Nanobody substitutions against an anti-restriction nuclease

The nanobody covered a mixed surface on the anti-restriction nuclease: strands bearing aromatic, aliphatic and charged side chains, bordered by loops and an acidic stretch of helix. Every structure and binding outcome here was computed, not measured.

Target sequence: MSGIENNICYQPLTWIGEGHYAQRVIVCAANKYILNNGEELIIPCVRHANPVLSTQLNVLKEAGVLDKVHCLPNNQGFIDQYYNWWSREDAYIIAKHADQIDYERNGHDRDLFSEGLY

Starting binder sequence: QVQLVESGGGLVQAGGSLRLSCAASGSVSIADTMGWYRQAPGKQRELVATIQGISNIEYADSVKGRFTISRDNAKNTVYLQMNSLKPEDTAVYYCRHGRFRVGPSDSYWGQGTQVTVSS

Predicted structure:
């Protein structure tokens, strides 16, 4: 498969061996946060704005790992079936290739929204 | 389990250009975040640029329009093209690789490459 390292629509299956790939599938929305120590925390969710979000963030704040809510628009993305996180634009490319998008409900021609998936 | 080797630093006159390279050894995915940070003497290390996936690119305000980050996934290498260099760009530049997968989150740093911009 030519240009595999630049083709985000396929996951290398390194445990099988060189030259083995699977089509990526977008599974669900996920918010990405930058923790106080500079590491990334990815929290899968049904939708980026969701009723349990404030509870989860409050627990993290009280534990001292997150000082404030800092979920910028470019940190609202998606995860694939291998737990890789993707921005809305990259996830759109992946989901389009996997034929996952309800284009009417998605309502955007370059960014993926969870409404376009479920 | 990722080692990062920076190269391409050096001495350059103001207004000049340099291209930094960061070669990663090990299994590096296009889904991983790679990027460049810099640290000038007496200052804290600061973000310069990051790339994740194809389209998720961020720059520090101080370098926007002058620096370009890019990735060659076949070579597991990330580049920083630095144009219109200023003396205030003088610093040690560090490559960073961040990975979140099934299992613990890791980040790795290179040893750094010196960039010196003379007036």
């Amino acid at each position: 498969m030519s240009g595999i390292e630049n083709n985000i629509c396929y996951q290398p299956l390194t445990w099988i061996g060189e030259g083995h790939y699977a089509q990526r599938v977008i599974v669900c929305a996920a918010n990405k946060y930058i923790l106080n120590n500079g590491e990334e925390l990815i929290i899968p969710c049904v939708r980026h704005a969701n009723p349990v979000l404030s509870t989860q963030l409050n627990v993290l704040k009280e534990a001292g790992v997150l000082d404030k809510v800092h979920c910028l628009p470019n940190n609202q993305g998606f995860i694939d079936q291998y737990y890789n996180w993707w921005s809305r634009e990259d996830a759109y490319i992946i989901a389009k290739h996997a034929d996952q998008i309800d284009y009417e409900r998605n309502g955007h021609d370059r960014d993926l929204f969870s409404e376009g998936l479920y | 389990q990722v080692q990062l080797v920076e190269s391409g630093g050096g001495l350059v006159q103001a207004g000049g250009s340099l291209r930094l390279s960061c070669a990663a050894s090990g299994s590096v995915s296009i889904a991983d975040t790679m990027g460049w940070y810099r640290q000038a003497p007496g200052k804290q290390r600061e973000l310069v640029a990051t790339i994740q996936g194809i389209s998720n690119i961020e720059y520090a305000d101080s370098v926007k329009g002058r620096f370009t980050i890019s990735r060659d996934n076949a070579k597991n290498t990330v580049y920083l093209q630095m144009n219109s260099l200023k003396p205030e760009d003088t610093a040690v530049y560090y490559c960073r690789h961040g990975r979140f997968r099934v299992g613990p989150s890791d980040s790795y740093w290179g040893q750094g490459t010196q960039v010196t911009v003379s007036s």

In the starting model, the binder's CDR1 loop lay against target Ile8, Asn84 and Trp86, CDR2 ran alongside target Trp85 to Asp90, and CDR3 reached target Glu39, Ile42 and Tyr83. Each substitution was made in the best binder so far, called the template.

The likely effect of Gly53→Asp was far weaker predicted binding. This CDR2 glycine had grazed target Trp86 and Asp90, and the variant could not be placed reliably. An aspartate there may have been both crowded and repelled by the target's carboxylate. The starting design remained the template.

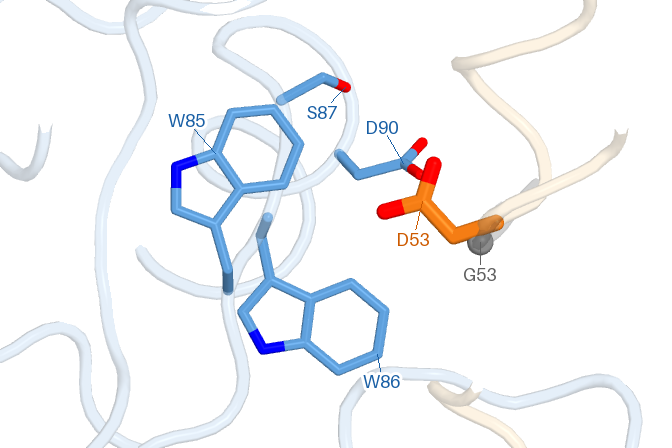
Gly53→Asp laid onto the earlier pose, with the old residue gray, the new one orange, and target Trp85, Trp86, Ser87 and Asp90 blue. The close-ups each come from a single predicted structure, whose polar contacts are dashed; the text counts only contacts that most of the models share.

According to the prediction, the Asp106→Thr variant bound better than the template. Neither residue at this CDR3 position made a lasting target contact, and binder Glu58 lost its hydrogen bond to target Asn74, so the contacts did not explain the gain. Shedding a negative charge may have suited the partly acidic site. This variant became the template.

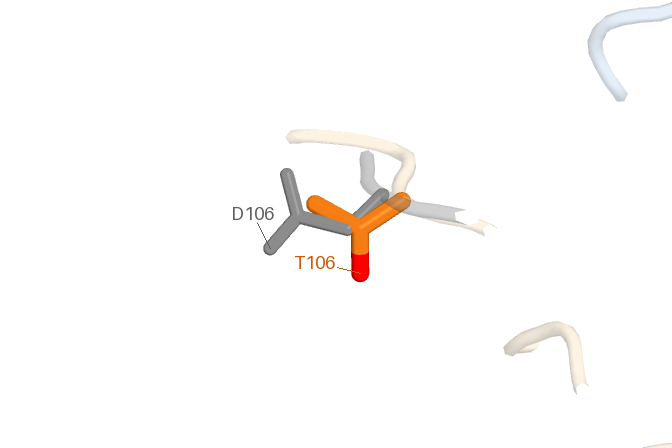
Asp106→Thr, with no target residue near enough to draw.

With Gln52→Val, the binder's modelled hold loosened sharply. The CDR2 glutamine had rested against target Trp85 and hydrogen-bonded to its backbone. Valine's short, nonpolar side chain cannot make that bond, which may be why no convincing pose emerged. Glutamine was kept.

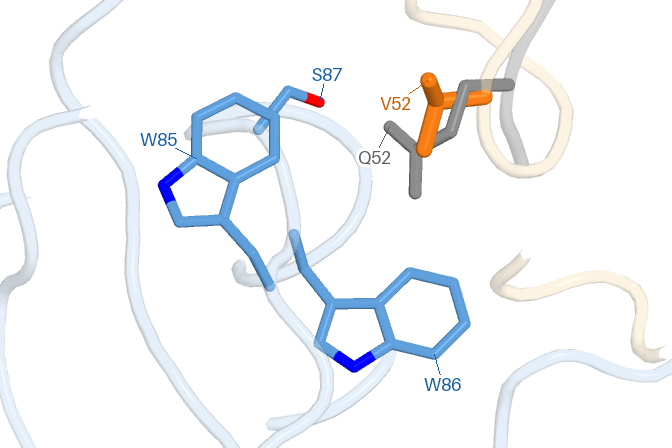
Gln52→Val beside target Trp85, Trp86 and Ser87.

The Gly53→Lys variant was predicted to associate far less readily than the template and was dropped. Glycine's light contact with target Trp86 and Asp90 gave way to an uncertain placement. Since both charges had now failed here, size seemed the likelier problem.

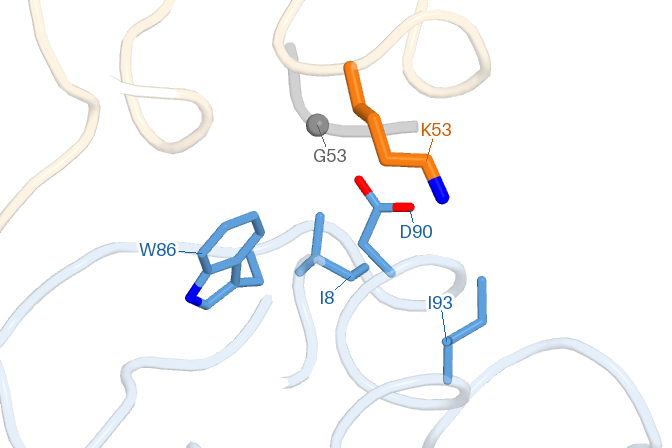
Gly53→Lys with target Ile8, Trp86, Asp90 and Ile93.

Carrying Ala31→Leu, the nanobody was expected to be a far weaker binder. The CDR1 alanine had fitted against target Asn84 and Trp86, whereas the leucine variant had no dependable pose. A space suited to a methyl group may have been too shallow for leucine. Alanine stayed.

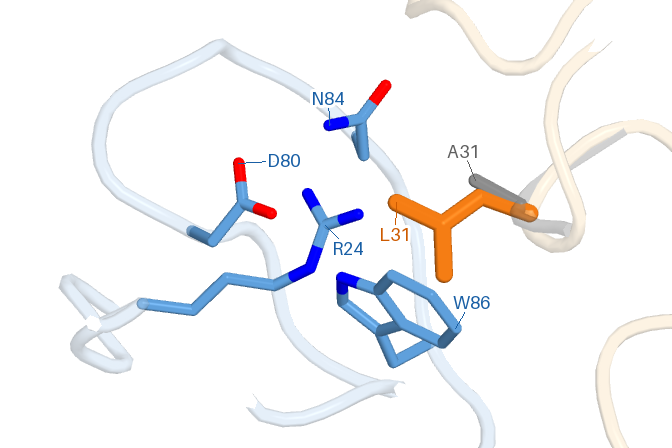
Ala31→Leu laid onto the earlier pose, with target Arg24, Asp80, Asn84 and Trp86.

The computed effect of Thr33→Ser was far stronger binding. Neither side chain at this CDR1 position touched the target consistently. Elsewhere, binder Arg96 gained a salt bridge with target Glu39, and binder Ser107 recovered the hydrogen bond to that glutamate seen in the starting model. Removing a methyl group perhaps let CDR3 settle differently. The variant, which also carried Asp106→Thr, became the template.

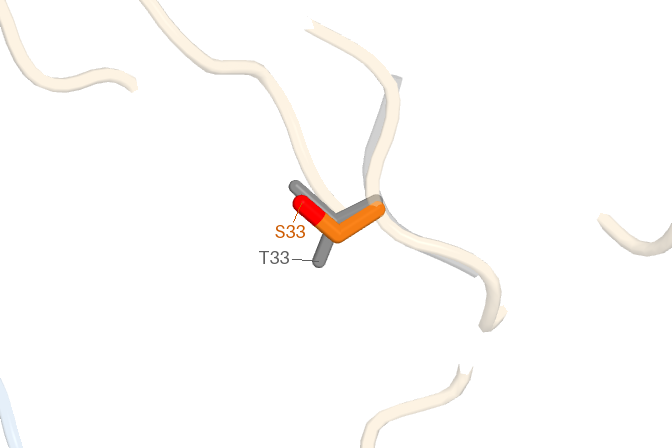
Thr33→Ser, with no target residue near enough to draw.

By prediction, the Val102→Tyr variant bound far worse than the template. The CDR3 valine had nestled among target Ile42, Pro44, Ile79 and Tyr83, hydrogen-bonding backbone to backbone with the last. Tyrosine lay against target Trp15 instead, and binder Phe100 lost its packing against target Lys32 and Glu40 and its backbone bond with target Trp85. The ring was probably too large for the hydrophobic patch. Valine was retained.

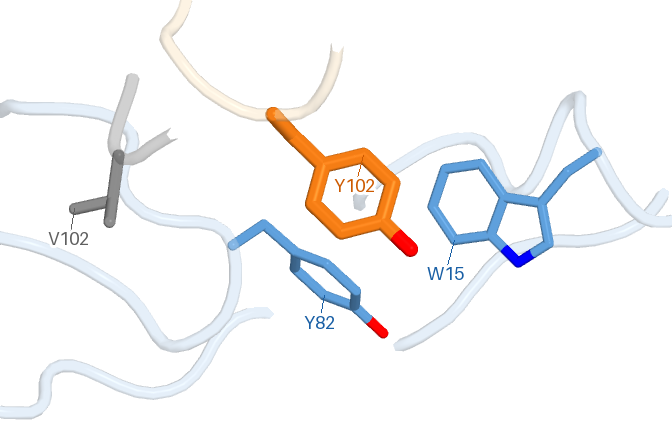
Val102→Tyr with the old binder laid onto the new pose, showing target Trp15 and Tyr82.

With Arg96→Tyr, the predicted grip on the target slackened greatly. The CDR3 arginine had formed salt bridges with target Glu39 and Glu40. Tyrosine only brushed the latter, and binder Ser107 lost its hydrogen bond to the former. A neutral ring apparently could not replace a positive charge facing these carboxylates, and the template stood.

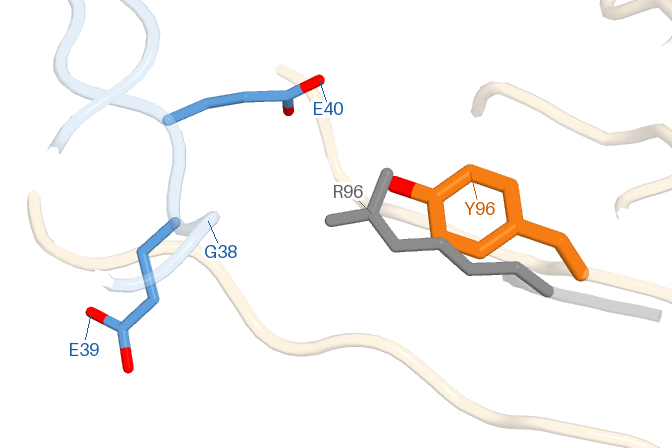
Arg96→Tyr with target Gly38, Glu39 and Glu40.

The Ser107→Val variant was computed to associate about as readily as the template. The CDR3 serine's hydrogen bond to target Glu39 gave way to faint contact with target Glu39 and Glu40, and binder Arg96 lost its salt bridge to target Glu39. Those bonds thus seemed dispensable, hinting that the arginine's bridge to target Glu40 mattered more. The substitution was not carried forward.

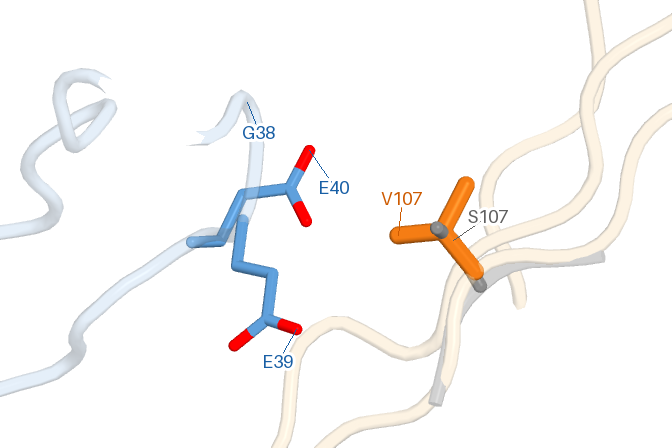
Ser107→Val with target Gly38, Glu39 and Glu40.

Carrying Gly53→Phe, the nanobody was predicted to bind much more weakly. Where glycine had skimmed target Trp86 and Asp90, phenylalanine yielded no trustworthy arrangement. The failure of an uncharged side chain again suggested a lack of room, and glycine stayed.

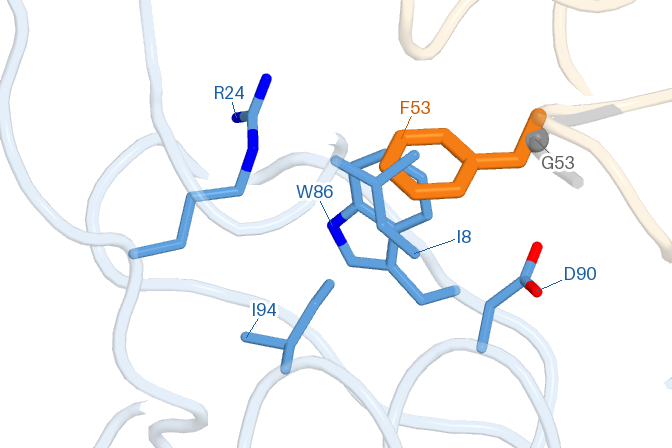
Gly53→Phe laid onto the earlier pose, with target Ile8, Arg24, Trp86, Asp90 and Ile94.

The expected effect of Val102→Phe was far weaker binding. Of valine's hydrophobic contacts, only a slight touch on target Tyr83 survived. Binder Phe100 and Arg101 lost their hydrogen bonds to target Trp85 and Asn84, respectively. New contacts from binder Ser33, Tyr37 and Glu58 to target Glu40, Gly38 and Leu72 did not compensate. Phenylalanine lacks tyrosine's hydroxyl, so bulk seemed their shared fault. The variant was set aside.

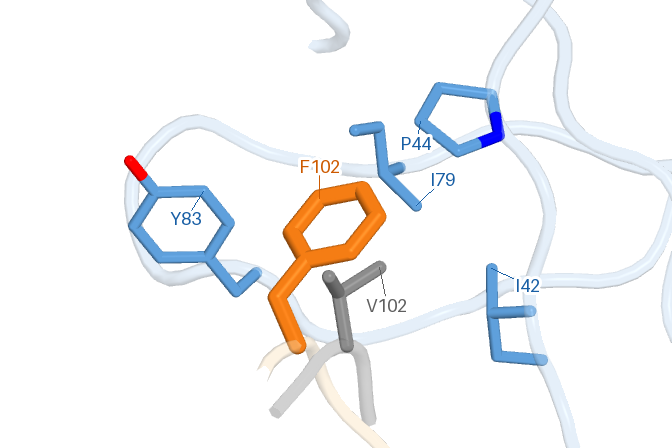
Val102→Phe with target Ile42, Pro44, Ile79 and Tyr83.

In the prediction, the Asn56→Ser variant bound far worse than the template. The CDR2 asparagine had packed against target Ser87, while serine merely skirted it and target Lys32, Asn74, Trp85 and Asp90. Binder Ser33 and Ser55 gained hydrogen bonds to target Glu40 and Ser87, but binder Arg101 lost its bond to target Asn84. The shorter side chain may have left the space underfilled. Asparagine was kept.

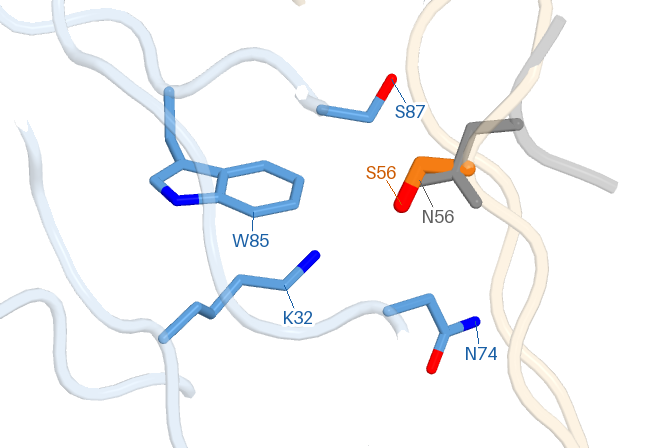
Asn56→Ser with target Lys32, Asn74, Trp85 and Ser87.

With Ala31→His, the computed hold loosened greatly, and the template was unchanged. Histidine lay against target Asn84 and Trp86 just as alanine had, so the contacts offered no explanation. Together with the leucine result, the loss suggested a preference for a small side chain.

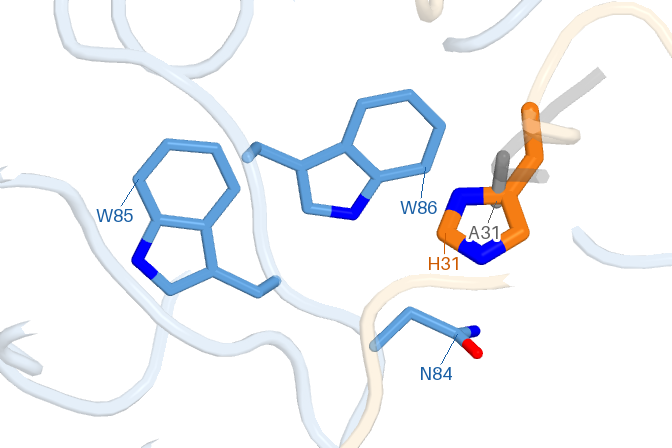
Ala31→His with target Asn84, Trp85 and Trp86.

The Ser107→Asp variant was predicted to associate less readily than the template. Serine's hydrogen bond to target Glu39 disappeared, and aspartate found no stable partner. Binder Arg96 lost its salt bridge to that glutamate, and binder Arg101 its hydrogen bond to target Asn84. Since valine had been tolerated, charge repulsion was a plausible cause. Serine remained.

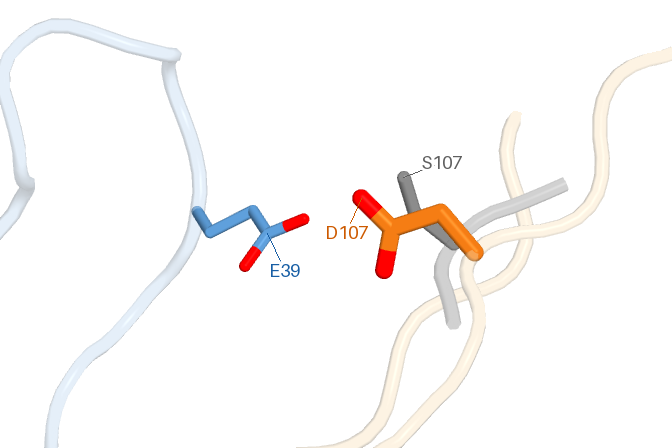
Ser107→Asp with target Glu39.

Carrying Gln52→Glu, the nanobody was modelled as a far weaker binder. Glutamate formed a salt bridge with target Lys32 but gave up glutamine's packing and hydrogen bond at target Trp85. Binder Ile30 gained contact with target Asn6, while binder Arg101 lost its bond to target Asn84. Like valine, charged glutamate has no side-chain hydrogen-bond donor, which may explain both results. The variant was not adopted.

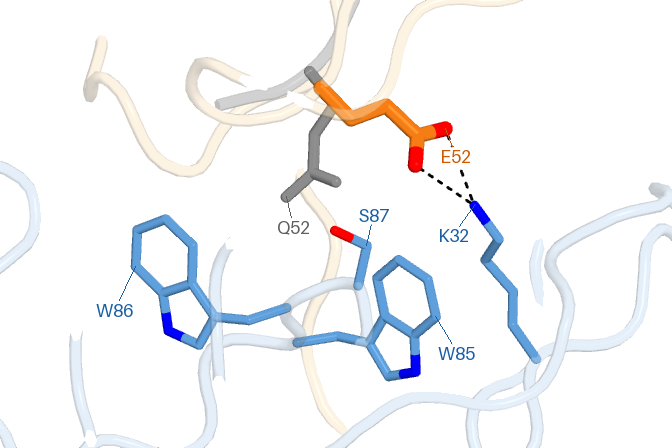
Gln52→Glu with target Lys32, Trp85, Trp86 and Ser87.

The predicted effect of Gly53→Trp was much weaker binding. In place of glycine's glancing contacts, the indole pressed against target Ile8, Asp90 and Ile93. However, binder Gln52 lost its packing on target Trp85, and binder Ile54 lost both its contact with target Ile8 and its backbone hydrogen bond to target Asp90. The ring seemed to make room by displacing its neighbours. Glycine was retained.

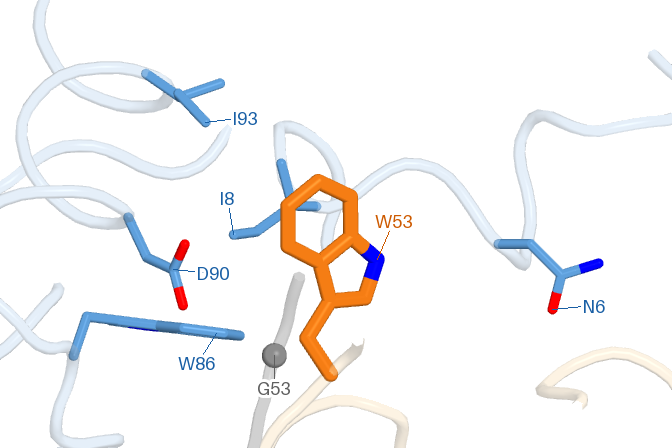
Gly53→Trp with target Asn6, Ile8, Trp86, Asp90 and Ile93.

According to the prediction, the Val102→Arg variant bound far worse than the template and was discarded. Of valine's contacts, arginine kept only the packing against target Tyr83. Binder Phe100 shifted from target Lys32 and Glu40 to target Ile42 and lost its backbone bond with target Trp85. A long, charged side chain probably fitted the compact nonpolar patch no better than the rings had.

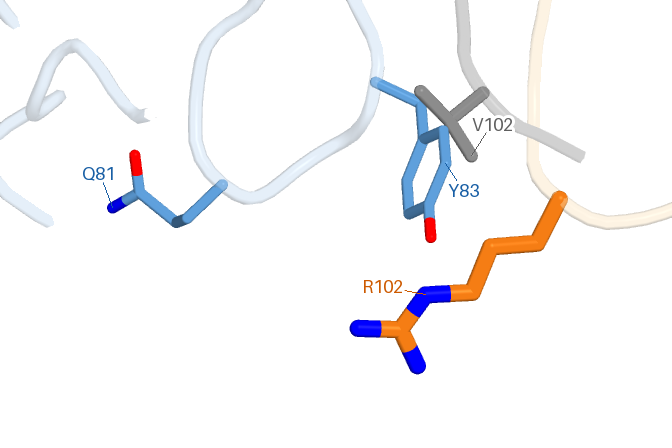
Val102→Arg with the old binder laid onto the new pose, showing target Gln81 and Tyr83.

The best design overall was Thr33→Ser + Asp106→Thr. It was predicted to bind far better than the starting nanobody, and its interface was modelled with confidence.

Final binder sequence: QVQLVESGGGLVQAGGSLRLSCAASGSVSIADSMGWYRQAPGKQRELVATIQGISNIEYADSVKGRFTISRDNAKNTVYLQMNSLKPEDTAVYYCRHGRFRVGPSTSYWGQGTQVTVSS

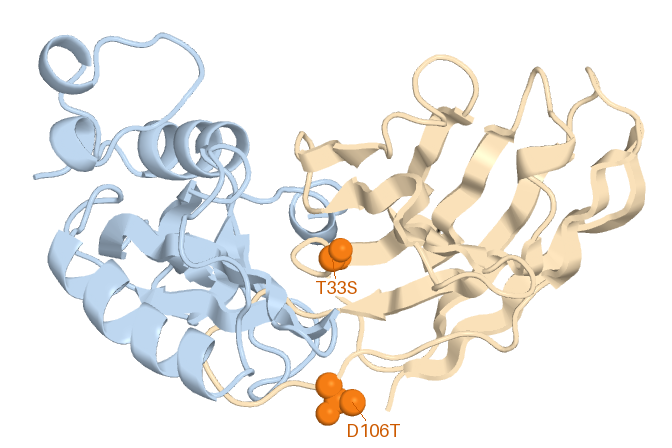
The final complex, with the target pale blue, the binder pale orange, and the side chains from Thr33→Ser + Asp106→Thr as orange spheres.

The predictions favored a binder whose CDR3 paired backbone to backbone with target Tyr83 and Trp85 through binder Val102 and Phe100, with binder Arg101 hydrogen-bonded to target Asn84. Binder position 102 suited a compact hydrophobic side chain, and position 96 a positive one facing target Glu39 and Glu40. In CDR2, they favored the amides of binder Gln52 and Asn56 against target Trp85 and Ser87, and glycine at 53, beside the hydrogen bonds from binder Ile54 and Ser55 to target Asp90. In CDR1, small Ala31 suited the surface of target Asn84 and Trp86.

The predicted gains came from serine at binder position 33 and neutral threonine at 106, neither in steady contact with the target. The changes to avoid were bulk at binder positions 31, 53 and 102, loss of the amide at 52 or 56, loss of the positive charge at 96, and an acid at 107.